Interviewer: The target is a bacterial TIGR02391 family protein: MKGLLECRSTHPEVFKYCRAELLQDNYFHAVFEAIKGLGQRIRKMSGLKSDGADLVSTAFSTKSPIIALNSLSSETEVSEQKGVANLLTGVFGAVRNPVAHAPRTEWTMPEQDAVDMFSLVSYLHRKLDSASVVSGGKV

The starting minibinder is: SSPEIRRMRREYARSAEAMLDSEVRGFAERVARVKREQGGSIADDELDRMAERFVADLIRASGERYRALLREVEAQEERERQ

Designer: All structures and outcomes here are predicted rather than measured, and real binding may differ.

Interviewer: The first trial puts F27S and A28L into the binder's first helix. Is it a worse binder?

Designer: Yes, it is predicted to bind worse. Neither version has a reliable placement on the target, so contacts cannot say why.

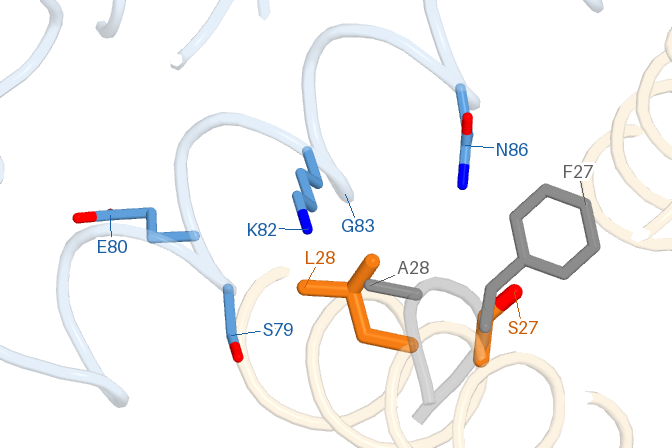
F27S and A28L near target Ser79, Lys82 and Asn86, with old side chains gray, new ones orange and target residues blue. In every panel, a dashed line is a polar contact in that particular model; some don't hold up in repeat predictions, and the text doesn't count them.

Interviewer: Does D21E, lengthening an acid in that helix, bind more or less avidly than the start?

Designer: Less avidly, by prediction. The charge is unchanged, and the docking is too uncertain to suggest a cause.

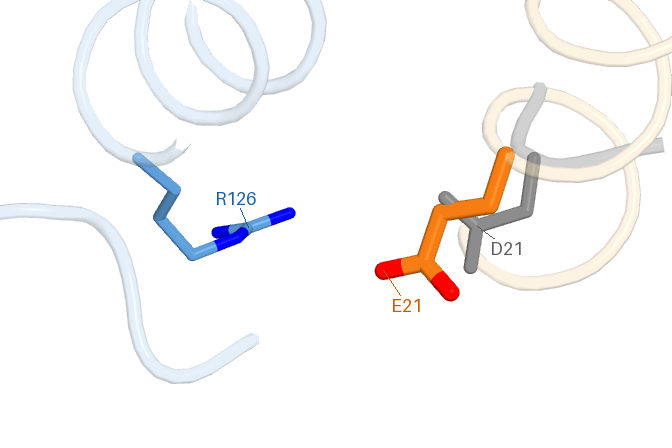
D21E with target Arg126, the old binder laid onto the new pose.

Interviewer: Would V24T, adding a hydroxyl in the first helix, raise or lower binding?

Designer: Neither; predicted binding is about the same. Thr24, similar in shape to valine, rests against target Gly83 and Leu87, but the start remains the best design so far.

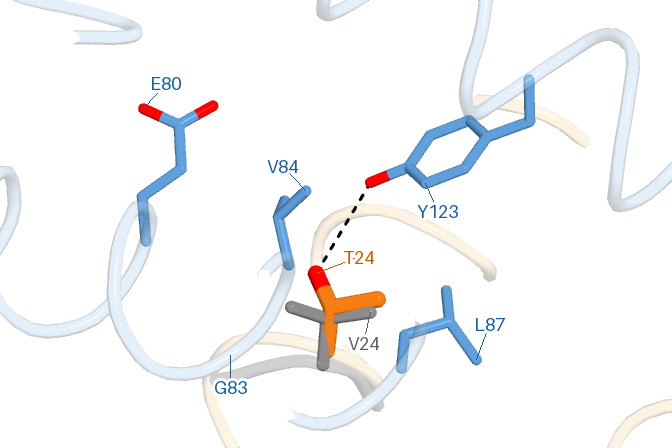
V24T with target Gly83, Val84 and Leu87.

Interviewer: Does binding go down with E52Y, trading an acid for a ring in the second helix?

Designer: No, it is expected to stay about level, with the binder's position still unsettled.

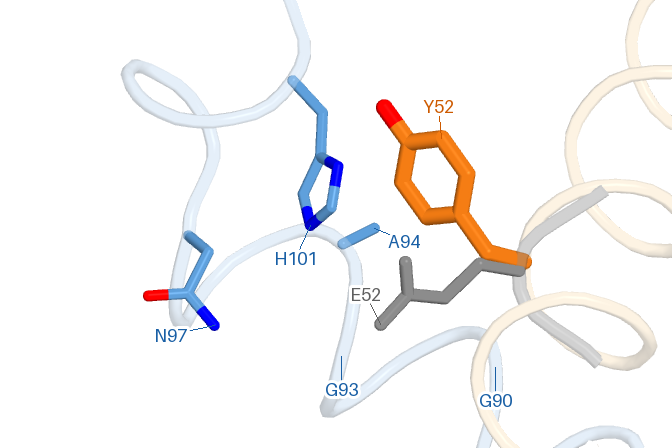
E52Y with target Gly90, Gly93 and Ala94.

Interviewer: How does binding shift, if at all, when D21T removes a charge?

Designer: It shifts downward in the prediction, with no dependable contacts to interpret.

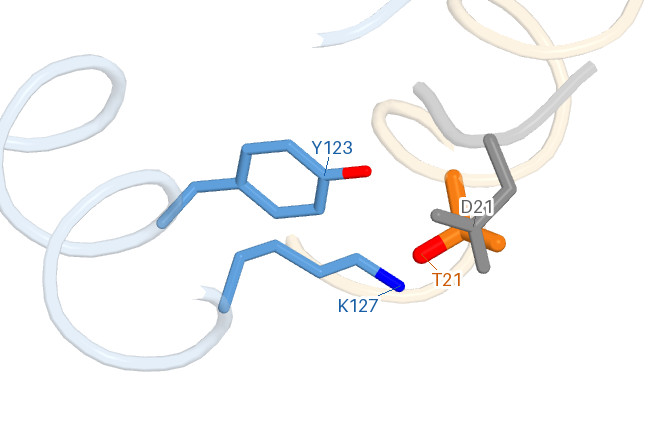
D21T with target Tyr123 and Lys127.

Interviewer: Is the binder worse with Y12A and L20A in the first helix?

Designer: Yes, modelled binding is worse. Trimming large side chains may remove useful packing surface, though no trustworthy pose confirms that.

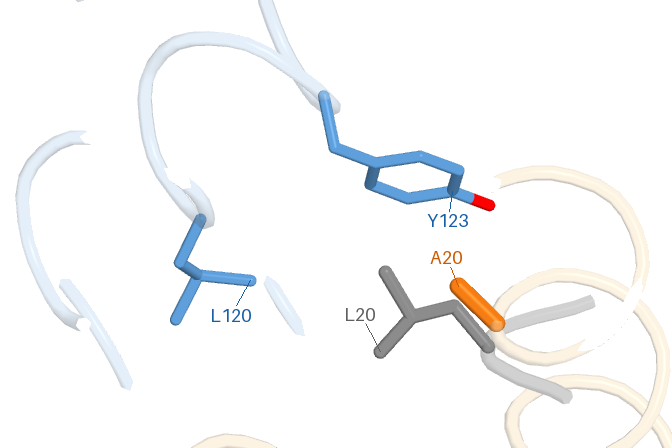
L20A with target Leu120 and Tyr123.

Interviewer: Does the variant with V24S and V55L, one in each helix, bind more or less avidly?

Designer: Less avidly, as computed. Its placement is uncertain, and the two effects cannot be separated.

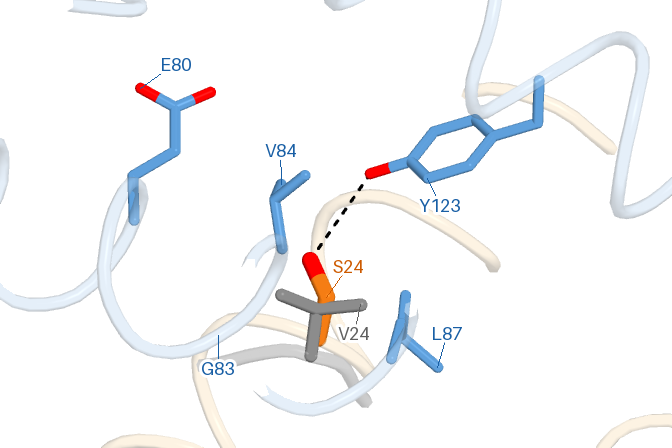
V24S with target Gly83, Val84 and Leu87.

Interviewer: Would the hydrophobic substitution D21L raise or lower binding?

Designer: It is expected to lower it, again without a clear pose. Glutamate, threonine and leucine all trail aspartate, hinting that both short length and charge matter here.

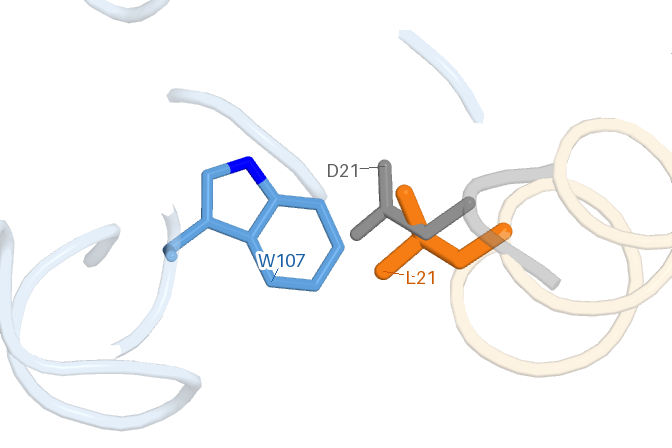
D21L with target Trp107, the old binder laid onto the new pose.

Interviewer: Still working from the start, does binding go down with D48Q and I59L in the second helix?

Designer: No, predicted binding goes up, and both are carried forward. Gln48 hydrogen-bonds to the backbone of target Thr89, while Leu59 nestles against target Asp116, Met117 and Leu120. Glutamine can donate a hydrogen bond and leucine branches differently from isoleucine; either or both may help.

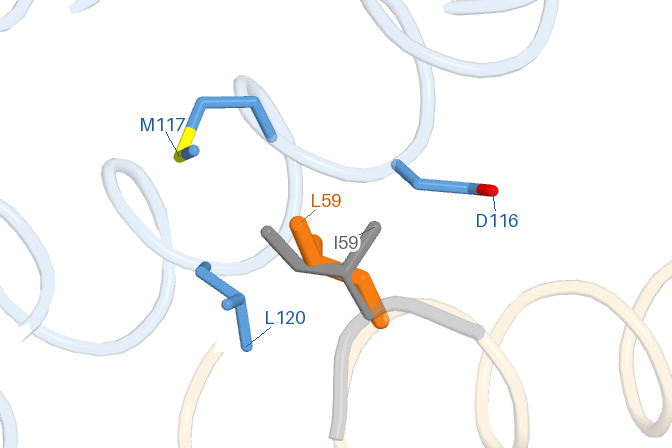
I59L with target Asp116, Met117 and Leu120.

Interviewer: Binder Arg67, in the second helix, just grazes target Gln112. How does binding shift with R67Q?

Designer: Sharply downward from the best design so far, the prediction says. The binder loses its defined placement. Arginine's positive charge may matter near target Asp116, despite so little direct contact.

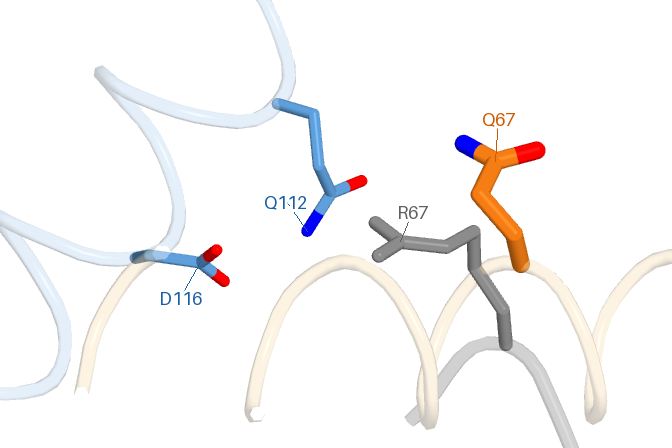
R67Q with target Gln112 and Asp116.

Interviewer: Binder Ala32, in the first helix, has no consistent target contact. Is the binder worse after A32E?

Designer: No, it is predicted to bind far better, and the substitution is kept. Glu32 lies against target Lys82 and forms a salt bridge, apparently reaching a charge that alanine cannot use.

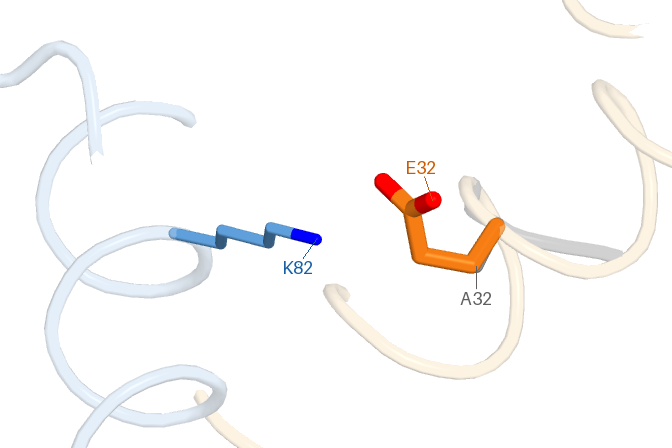
A32E with target Lys82.

Interviewer: R9M and K35A replace first-helix residues with no lasting target contact. Does this variant bind more or less avidly?

Designer: Far less avidly, by prediction. Met9 only brushes target Cys7 and Ala35 has no regular partner, so contacts explain little. Losing two positive charges might contribute.

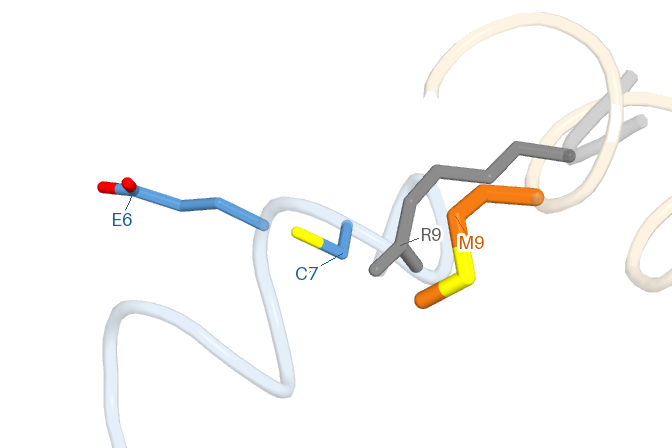
R9M with target Glu6 and Cys7.

Interviewer: Binder Leu58, in the second helix, lightly touches target Leu87 and Leu120. Would L58F raise or lower binding?

Designer: It is expected to lower it greatly. No reliable pose remains, perhaps because the rigid ring is too bulky for that space.

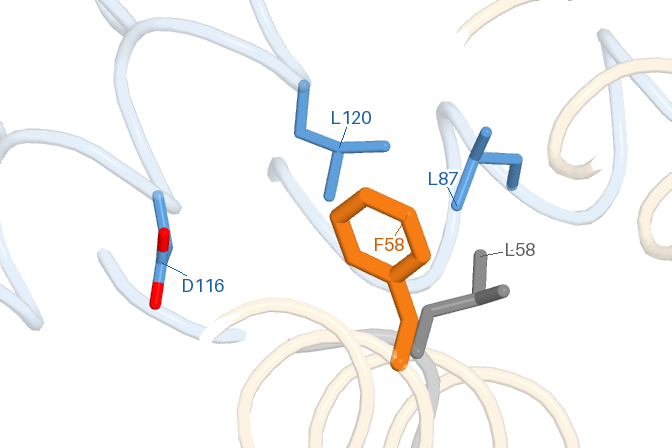
L58F with target Leu87, Asp116 and Leu120.

Interviewer: Binder Ala51, in the same helix, sits against target Thr89. Does binding go down with A51G?

Designer: Yes, computed binding falls steeply, and the docking becomes uncertain. Glycine removes the contacting methyl group and may also loosen the helix.

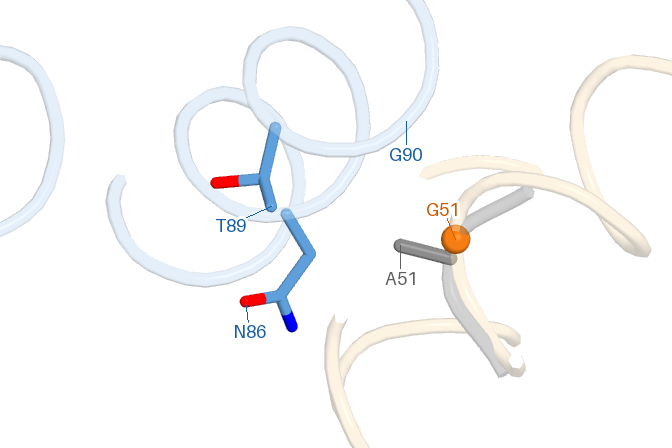
A51G with target Asn86, Thr89 and Gly90.

Interviewer: Binder Ala16, in the first helix, makes no persistent target contact. How does binding shift with A16D?

Designer: Upward in the prediction, making this the best design so far. Asp16 has no steady target partner either, so contacts leave the gain unexplained.

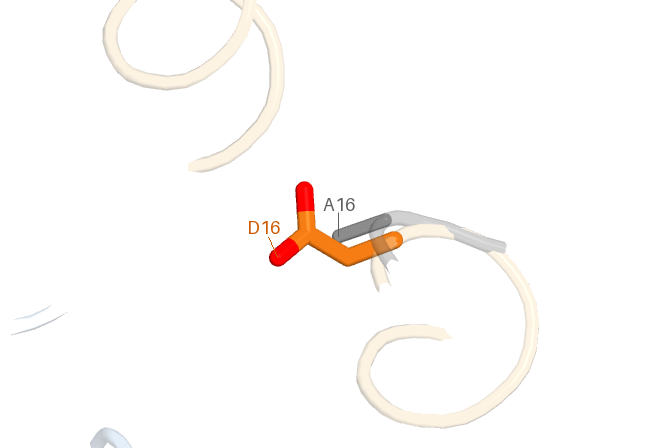
A16D, with no target residue close enough to draw.

Interviewer: Binder Glu29, also in the first helix, skims target Ser79. Is the binder worse after E29V?

Designer: No, it is predicted to bind about the same, and Glu29 stays. Valine skims Ser79 too, suggesting a tolerant position at the interface's edge.

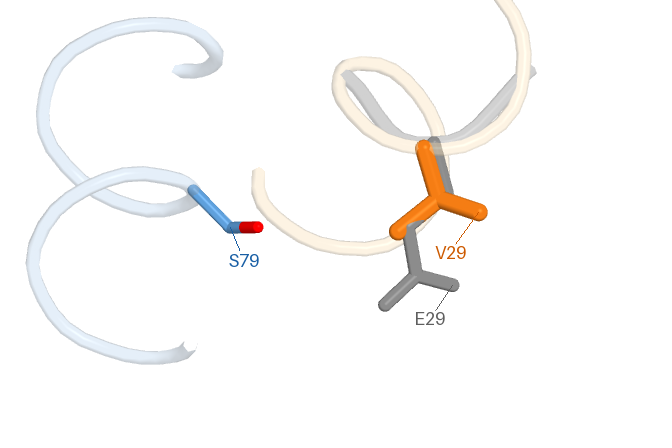
E29V with target Ser79.

Interviewer: Binder Arg9 now lies against target Cys7 and hydrogen-bonds to its backbone. Binder Arg25 rests on target Ser79 and Glu80, with a backbone hydrogen bond to Ser79. With R9I and R25A, does the design bind more or less avidly?

Designer: Less avidly, as modelled. Ile9 loses hold of Cys7 and Ala25 only grazes Ser79. Binder Val24 moves from target Leu87 to Val84 and Tyr123, and binder Ala28 leaves Ser79. The losses probably outweigh any relief from binder Asp21 no longer sitting near the like charge of target Glu80.

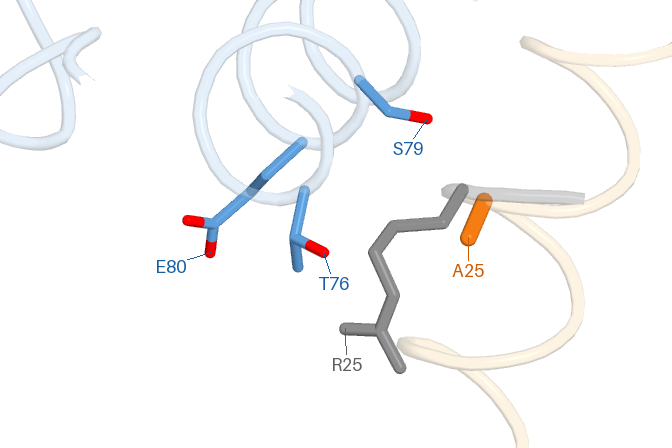
R25A with target Thr76, Ser79 and Glu80.

Interviewer: Binder Glu32 pairs with target Lys82, and binder Glu52 touches target Gly93. Would E32W with E52Y raise or lower binding?

Designer: The pair is expected to lower it greatly. Trp32 finds no steady contact, while Tyr52 lies on target Gly93 and Ala94 and hydrogen-bonds to their backbone. The lost salt bridge is the likelier cause, since E52Y alone is about neutral, although that comparison uses the starting design.

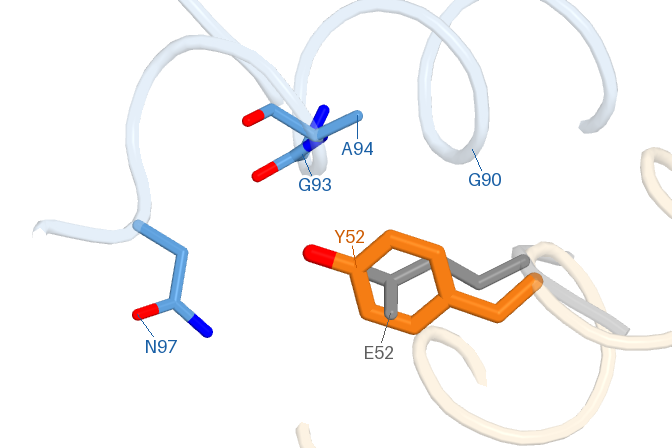
E52Y with target Gly90, Gly93, Ala94 and Asn97.

Interviewer: Which design ranks best overall?

Designer: The one carrying A16D, A32E, D48Q and I59L, which has a confidently modelled interface and is predicted to bind far better than the start: SSPEIRRMRREYARSDEAMLDSEVRGFAERVERVKREQGGSIADDELQRMAERFVADLLRASGERYRALLREVEAQEERERQ

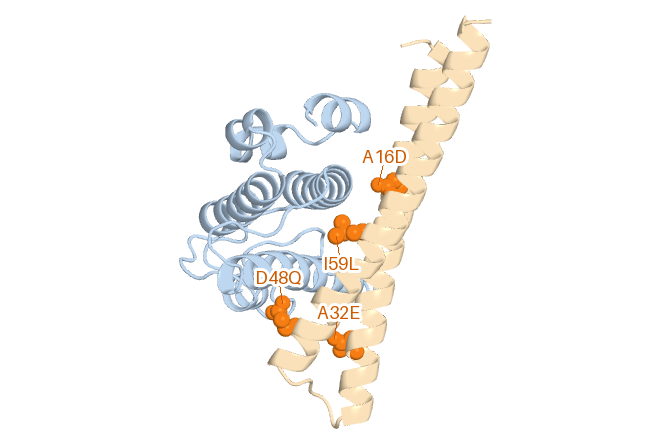
The final complex, target pale blue and binder pale orange, with side chains that differ from the start as orange spheres.

Interviewer: What does this target want from a binder?

Designer: The predictions favor two helices presenting a closely fitted hydrophobic face. Binder Val24, Phe54 and Leu58 gather around target Leu87, binder Val55 covers target Gly90 and Val91, and binder Leu59 meets target Met117 and Leu120. Binder Leu20, Phe27 and Ala51 rest on target Tyr123, Asn86 and Thr89, respectively.

Around that face, they favor complementary polar groups. The clearest is an acid at binder position 32 for target Lys82, followed by arginine at 67 for target Asp116. Binder Asp21 pairs with target Lys127 and hydrogen-bonds to target Tyr123, while binder Gln48 and Arg9 engage the target's backbone. Aspartate is also favored at binder position 16, for no evident contact reason.

The predictions argue against a ring at binder position 58, glycine at 51, replacing Asp21, or removing the charges at 32 and 67. Paired substitutions that trim large first-helix side chains also fare poorly, though their individual effects remain unresolved.